The target is the HTH-type transcriptional activator RhaS: MAKIPKLTTTLAYDRYMAGQKLVSSVDRPWRHLVLRSYLEPDEQELLEAPGLQDVTLMTLGSGAEHLERNLDGRWESADLRMGDVWFVPPVPISWRWRSISDEPLSTVHLHLERSLIDSVADQMELGGSRELSLGDAMQFHDPLIAEMLGALHRAAGDPADSRLYVDALTHALAAHLLQHYSRGRHAKAGLPPHPERLVPRRIRRVTDYIRDNLAADLAISELAAQAGLSSFHFARVFRRETGETPHQFVTRLRLEEAAKLLRATDQPVLQIALAVGFENASHFSVQFKRGYGVTPLAYRLRG

The starting design is a 69-residue minibinder: MKEVEVEIERLEEDGGTDYLAKISIYEVDPDDPEGERKFVSGFVFFIGNVDSLEEALEVARKRVERLLR

A model of the two together, with the target as the first chain:
Amino acid sequence: MAKIPKLTTTLAYDRYMAGQKLVSSVDRPWRHLVLRSYLEPDEQELLEAPGLQDVTLMTLGSGAEHLERNLDGRWESADLRMGDVWFVPPVPISWRWRSISDEPLSTVHLHLERSLIDSVADQMELGGSRELSLGDAMQFHDPLIAEMLGALHRAAGDPADSRLYVDALTHALAAHLLQHYSRGRHAKAGLPPHPERLVPRRIRRVTDYIRDNLAADLAISELAAQAGLSSFHFARVFRRETGETPHQFVTRLRLEEAAKLLRATDQPVLQIALAVGFENASHFSVQFKRGYGVTPLAYRLRG
Amino acid sequence: MKEVEVEIERLEEDGGTDYLAKISIYEVDPDDPEGERKFVSGFVFFIGNVDSLEEALEVARKRVERLLR
């Protein structure tokens, strides 16, 4: 049965891309990376591509999209916006997407040579083989990676000599990936996923605590103390790192859990409200309607 | 006015011949034929189970006709 190859080379990968190529570093004297950007169709029902051995990261050059991929027989999706990055694992993937903005949709693809990753790991004295553990992340938020991809993209489109600049950024990117997204081959499970490095370790510990203790008293002063910060500093850092205030984050998670219970069980609305950490059904119902547009009972019955 | 580009590339295959087709669709201003064309859409698909380039071209032609309807 004829089908696409399991693996291809970084140079050959372009043949599988459906967009109009905008910028390519292939003809530049850049030795450790290939960068290409594409103006994409606003909608793609199916695109199939082989795996690549080189480390592949992608970001948006413009626009926004609902992106879906099939990995291991399962479709998963994310809404991607400027500043989001996604990893392309080294296996065949099926993609589909649609634009969710009025701007032209464009993407930037970066491929890093595996030998560069190994060389930088040696220079950092990281001992043993290193494995990048970007995992199956459909989307992650790393503003530094996004800005480096943007800078490399601009350099690829600039006819001026950029070799030193590109070499410096490329090595910085490799070091950043190794520092935040790698482990030794002898490392066991239990290392946190890489995206939590973008949220300060103290904030990630607090968000995990919130998830594990939704019914408990989650006073902001106590959460701040767990992070080792004043309440004021904690609120600012928490919002910067998560996009929400601590109160918004807690309320959203409580309402999400309540929505699951409303449809999965016959528990009374009051019992669900208490189980997810609200002090009374009145407050719960107001917050639920604000978040879901309907009362808890209506949500249960419509479902 | 639409212009369609079709790129067909033979893939390496022991004992067989498989192809990859890339279709690109552009909008062209008929009153400014030297102007830049505007990318509209693109498609990539695999052509297997053919015995020749001529057969692959016929498969691609039928696909283009379907995409333009």

The site on RhaS comprises its N-terminus, a helix and loop from Arg15 to Gln20, and a largely acidic stretch from Leu39 to Glu48. The binder initially meets target Arg15 with Glu9, Leu11, Leu20 and Lys22 of its first two strands, while Phe39, Gly42, Val44 and Phe46 of its third strand spread across the rest. All structures and outcomes here come from computation rather than measurement. Each trial is compared with the baseline, the best design up to that point.

The first trial tests S41K, and predicted binding drops sharply. Ser41, on the binder's third strand, only grazes target Pro41. With lysine there, the complex cannot be modelled reliably, so no contacts are available to explain the loss. The starting design remains the baseline.

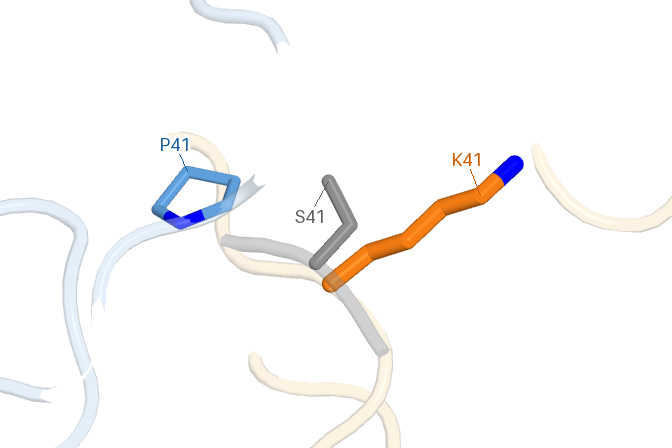
S41K beside target Pro41, with the old side chain in gray, the new one in orange and target residues in blue. These views use one predicted model apiece and draw its polar contacts as dashes; the description keeps to bonds found in a majority of the models.

With E9D on the binder, predicted affinity increases. Glu9, on the first strand, lies against target Arg15 and forms a salt bridge with it, whereas the shorter aspartate hardly reaches it. The weaker contact does not explain the gain, but E9D is carried forward.

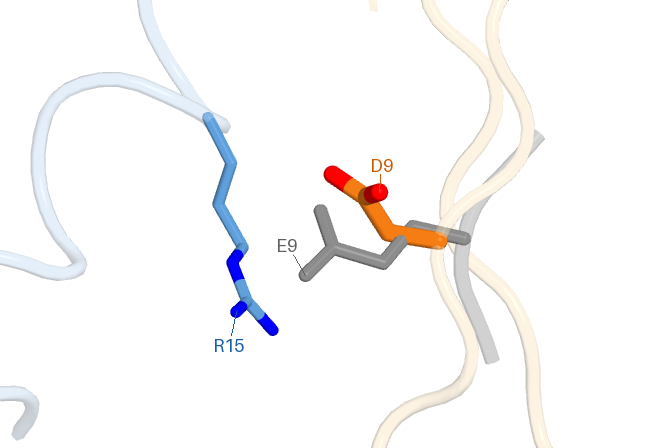
E9D on the first strand, with target Arg15.

Against this baseline, F43E with F46D greatly lowers computed affinity. Binder position 43 stays marginal, but Asp46 gives up the ring's packing against target Lys3 and Ile4. Although it hydrogen-bonds to the backbone of target Ala2, it also lies near Glu48. The binder shifts, and its Gly42 loses a hydrogen bond to target Gln44. Charge repulsion may contribute, though the two replacements cannot be separated. Neither is kept.

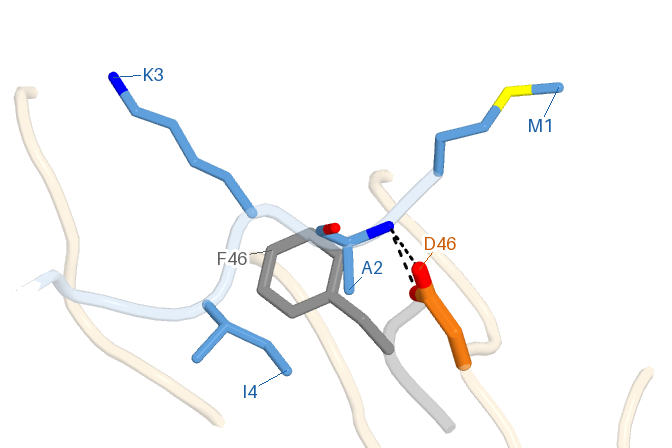
F46D with target Met1, Ala2, Lys3 and Ile4.

In the prediction, F43A with F46R appears to compromise binding. Binder Ala43 skims the target much as phenylalanine does, while Arg46 retains contact with target Ile4 and pairs with Glu48. The binder moves, gaining some contacts but losing those of Leu11 with target Arg15 and Gly42 with target Gln44. A complementary charge seems insufficient to offset the other changes, and the baseline stands.

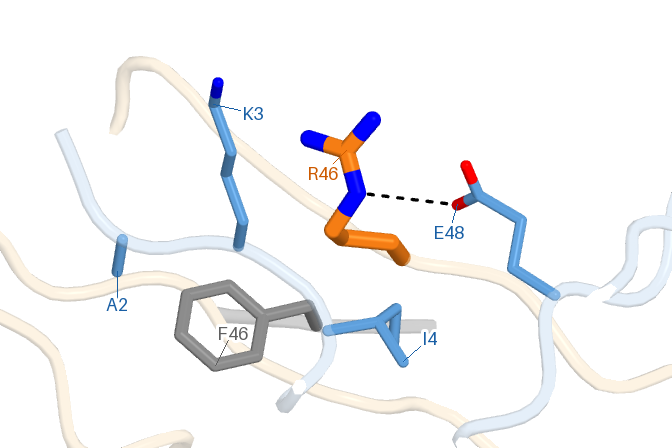
F46R with target Ala2, Lys3, Ile4 and Glu48.

F43P is tried alone, and modelled binding falls steeply. Binder Phe43 lightly touches target Ala18 and Gln44, whereas proline makes no lasting contact. In the shifted complex, binder Val44 leaves target Ala18 and binder Phe46 leaves Ile4. Proline lacks an amide hydrogen and restricts the backbone, so it probably distorts the third strand. It is not retained.

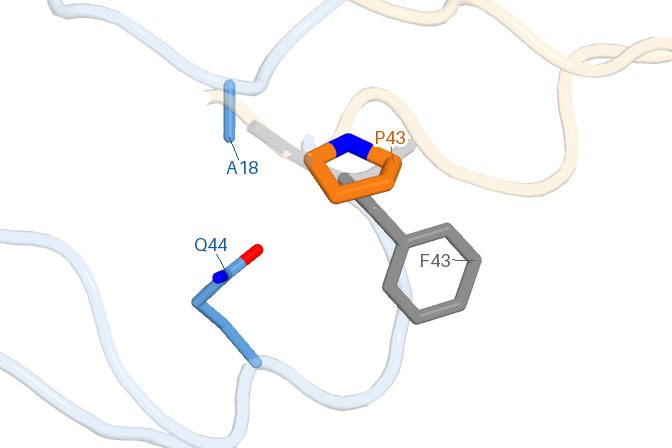
F43P with target Ala18 and Gln44.

For the variant carrying Y26T and F39D, predicted affinity decreases. Binder Phe39 lies against target Gly19, Gln20, Leu39, Glu40 and Pro41, of which aspartate keeps only Pro41. On the second strand, Thr26 loses tyrosine's faint contact with target Gln20. The binder shifts, and its Lys38 pairs with target Asp42, but the lost packing may outweigh this. The baseline is unchanged.

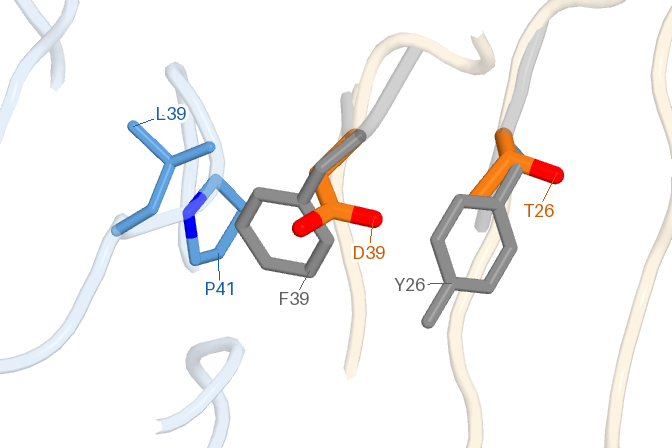
F39D and Y26T with target Leu39 and Pro41, the old binder overlaid on the new pose.

F43I with F46N keeps computed affinity near the baseline. Binder Ile43 remains peripheral, Asn46 only brushes the target's Ala2, Lys3 and Ile4, and the pose shifts. Aromatic packing at position 46 thus seems dispensable in this pairing, where the incoming residues are uncharged. The pair is not adopted.

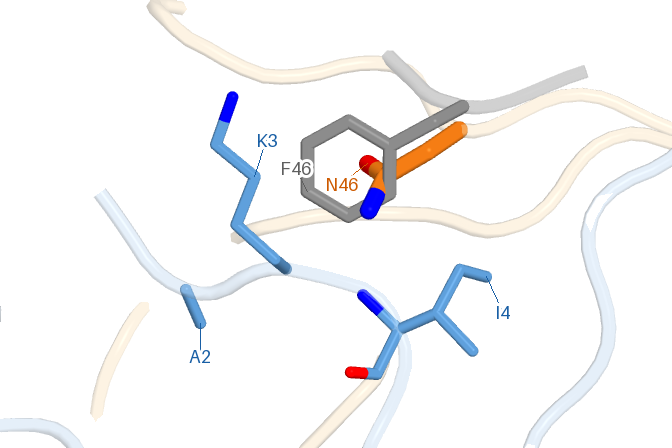
F46N with target Ala2, Lys3 and Ile4, the old binder overlaid on the new pose.

F39A with S41K appears to boost predicted binding. Binder Ala39 keeps contact with target Pro41, and Lys41 forms salt bridges with target Glu43 and Glu45, which serine cannot do. The binder resettles so that the backbones of its residues 39 and 40 hydrogen-bond to those of target Asp42 and Glu43. Since S41K alone fares badly in the starting design, removing the bulky ring may permit a pose in which lysine is useful, although E9D is now present too. Both replacements join the baseline.

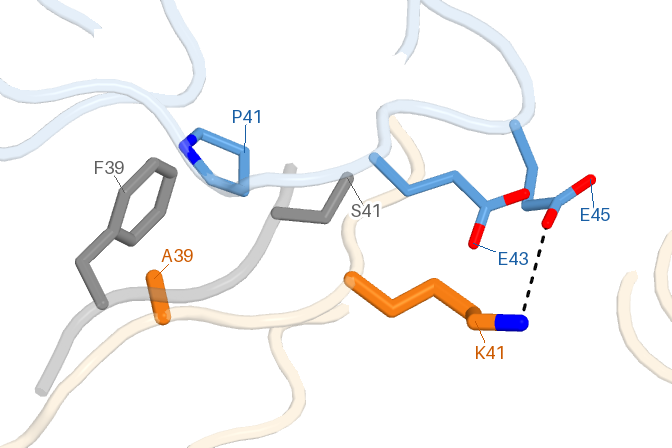
F39A and S41K with target Pro41, Glu43 and Glu45, the old binder overlaid on the new pose.

The next trial combines F43S and V44N, and modelled binding rises. Where binder Phe43 simply rests against target Glu45, serine adds a hydrogen bond. Binder Asn44 trades valine's packing against target Tyr16 and Ala18 for hydrogen bonds to the Tyr16 backbone and Gln44, while preserving backbone pairing with Leu46 and Glu48. Arg63 and Arg66 of the binder's helix take over from Lys41 as partners of target Glu45. Small polar groups plausibly suit this polar surface, though neither replacement can be credited alone. Both are carried forward.

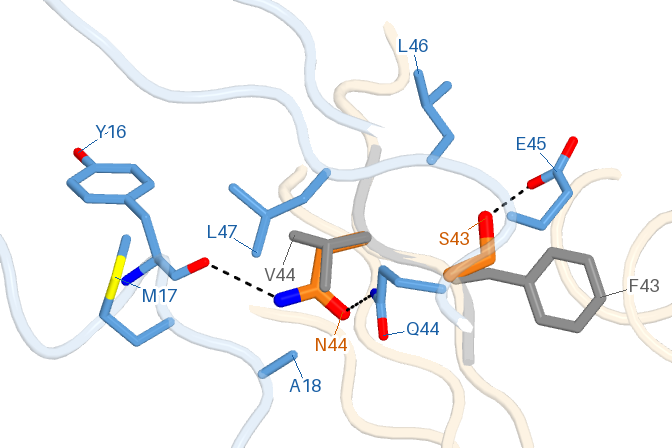
V44N and F43S with target Tyr16 to Ala18 and Gln44 to Leu47, the old binder overlaid on the new pose.

With A39V and N49Y on the binder, expected affinity decreases. Val39 still touches target Pro41 but loses the backbone hydrogen bond to Asp42, perhaps because its branched side chain hinders close approach. In a binder loop, Tyr49 loses asparagine's slight contact with target Met1. Either could be responsible, and both are dropped.

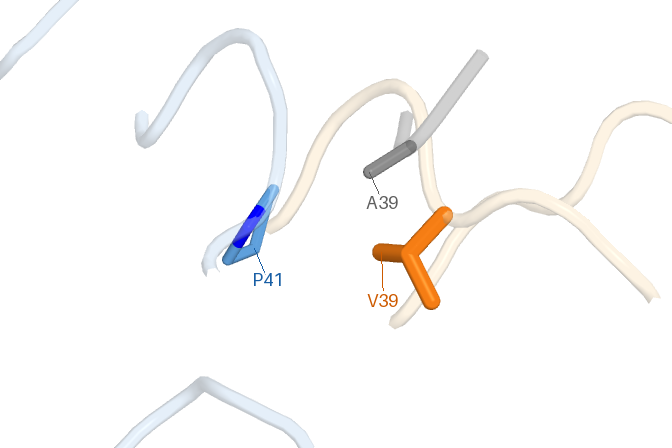
A39V beside target Pro41.

E13Y with A39D leaves predicted affinity at about the baseline level. Binder loop position 13 has no stable contact before or after, and Asp39 preserves both the packing against target Pro41 and the backbone bond to Asp42. That bond may matter more here than side-chain charge. The baseline keeps its alanine and glutamate.

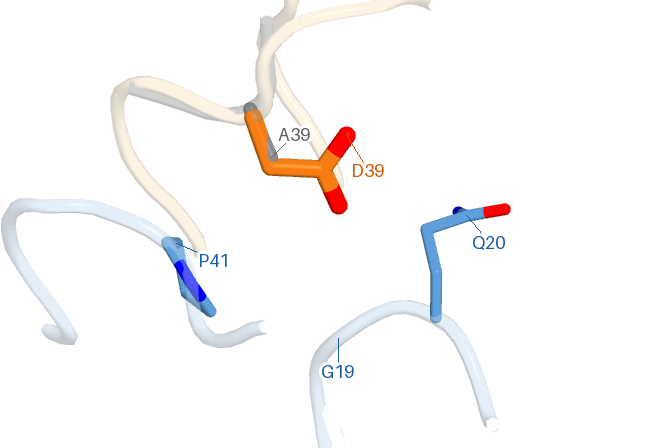
A39D with target Gly19, Gln20 and Pro41.

D14N with D51E appears neutral in the prediction. Both are conservative replacements in binder loops, and neither position engages the target steadily in either form, which is consistent with the lack of effect. Neither is kept.

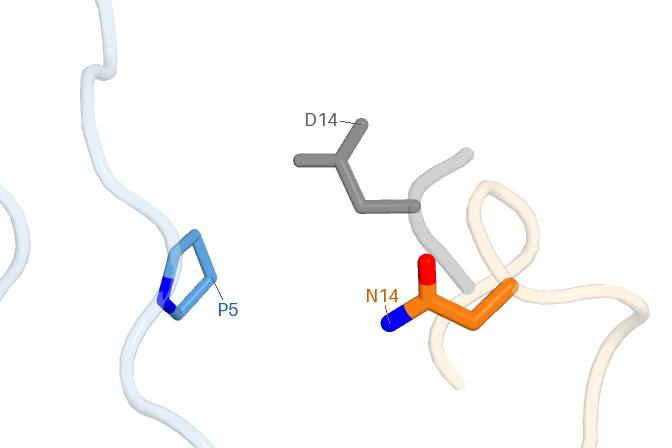
D14N with target Pro5.

When L11R is tried with D14N, modelled binding holds steady. On the binder's first strand, Leu11 grazes target Arg15, whereas arginine lies against Pro5 instead. Binder Asn14 again finds no partner. The exchange of contacts brings no evident advantage, and the baseline stands.

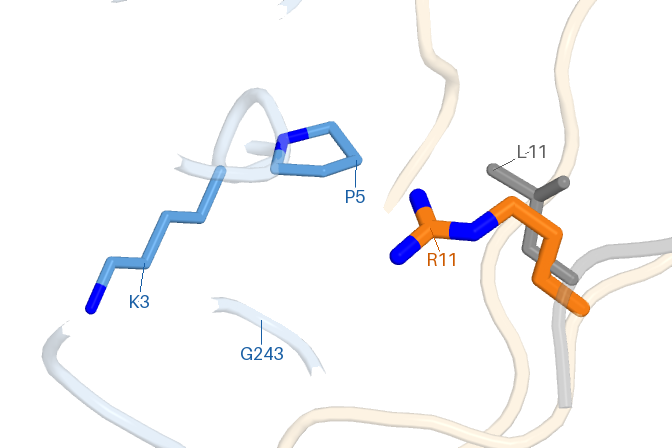
L11R with target Lys3, Pro5 and Gly243, the old binder overlaid on the new pose.

The variant with N44L and F46V roughly matches the baseline in predicted affinity. Binder Leu44 replaces asparagine's side-chain hydrogen bonds with packing against target Tyr16 and Met17. Binder Val46 touches target Ala2 in place of Ile4, Pro5, Tyr16 and Glu48. Both positions keep their backbone hydrogen bonds, which may explain the tolerance, although opposing effects could also cancel. The pair is set aside.

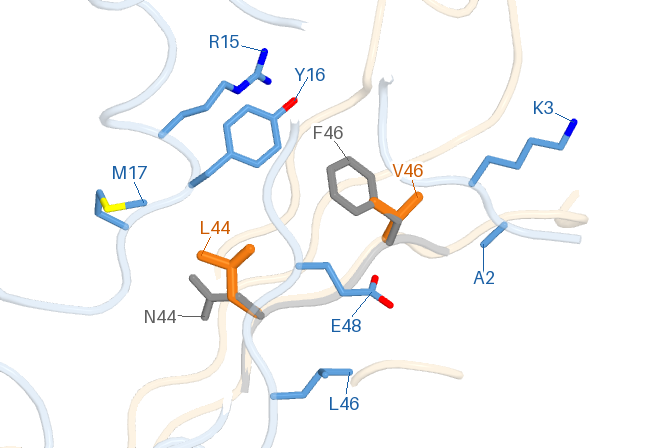
N44L and F46V with target residues including Ala2, Tyr16, Met17, Leu46 and Glu48.

Relative to the baseline, F46V with R63L lowers computed affinity. Binder Val46 again covers less of the target than phenylalanine, and Leu63 on the helix forfeits the salt bridge to target Glu45. As F46V is tolerated alongside N44L, the lost charge is the likelier cause, though it is not tested alone. Neither replacement is retained.

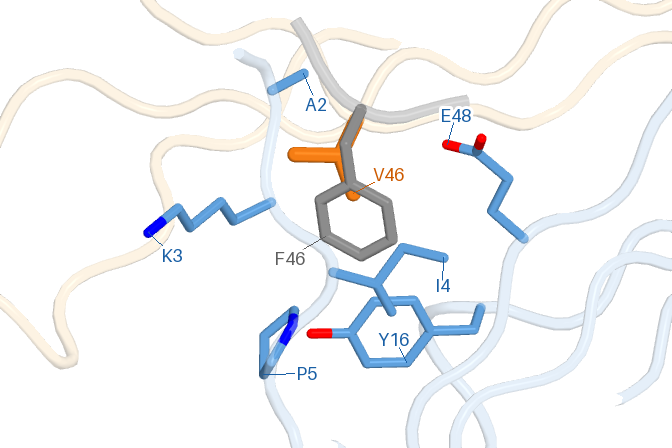
F46V with target Ala2 to Pro5, Tyr16 and Glu48.

K38G with L67D appears to weaken predicted binding. Binder Gly38 cannot keep lysine's salt bridge to target Asp42, though binder Arg37 steps in. On the helix, Asp67 puts a negative charge where leucine rests against target Glu45, and binder Ser43 and Arg63 both lose their hold on that glutamate. Repulsion and a more flexible strand are both plausible causes. The baseline is unchanged.

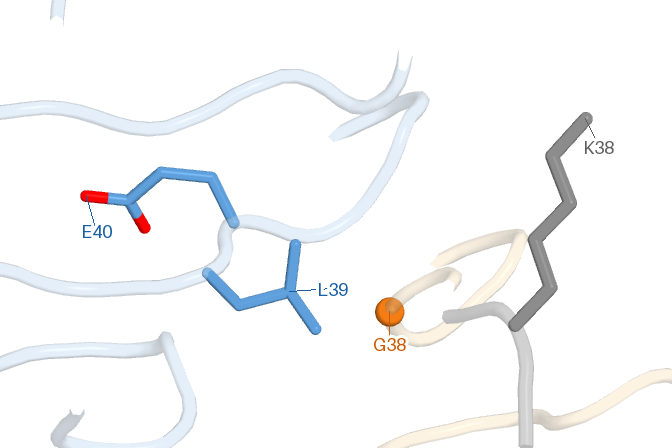
K38G with target Leu39 and Glu40, the old binder overlaid on the new pose.

The best design of the series carries E9D, F39A, S41K, F43S and V44N, and ranks far above the start, with a confidently predicted interface: MKEVEVEIDRLEEDGGTDYLAKISIYEVDPDDPEGERKAVKGSNFFIGNVDSLEEALEVARKRVERLLR

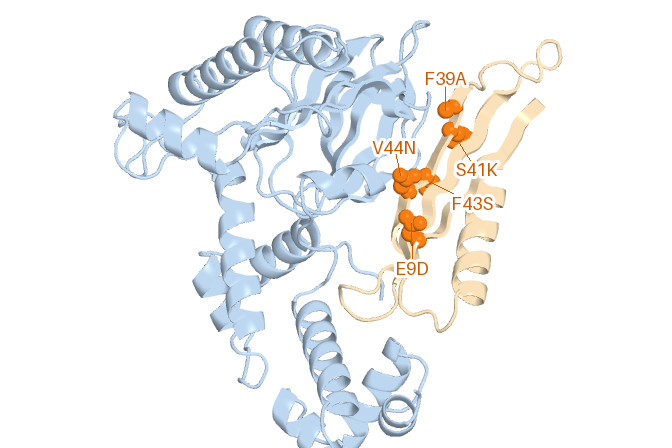
The whole final complex, with the target in pale blue, the binder in pale orange and side chains that differ from the start as orange spheres.

Against RhaS, the predictions favor a binder whose third strand pairs, backbone to backbone, with target Asp42 to Glu48 through binder positions 39, 40, 42 and 44. The preferred side chains are a small residue at 39 together with lysine at 41, and serine at 43 together with asparagine at 44. Binder Phe46 covers target Ile4, Pro5 and Tyr16, although leucine at 44 with valine at 46 does about as well. Alongside, binder Asp9 forms a salt bridge with target Arg15 in the final pose, while binder Leu20 and Lys22 hold the target's Arg15 to Met17 segment.

The predictions also favor positive charge facing the acidic stretch, with binder Lys38 at target Asp42, Lys41 beside Glu43, and Arg63 and Arg66 at Glu45, which the binder's nonpolar Leu67 also flanks. Binder loop positions 13, 14 and 51 tolerate the replacements tried. Proline at 43 is disfavored, as is lysine at 41 on its own in the starting design. On the weaker evidence of paired replacements, so are valine at 39, a charged residue at 46, an acid at 67, and loss of the basic side chains at 38 and 63.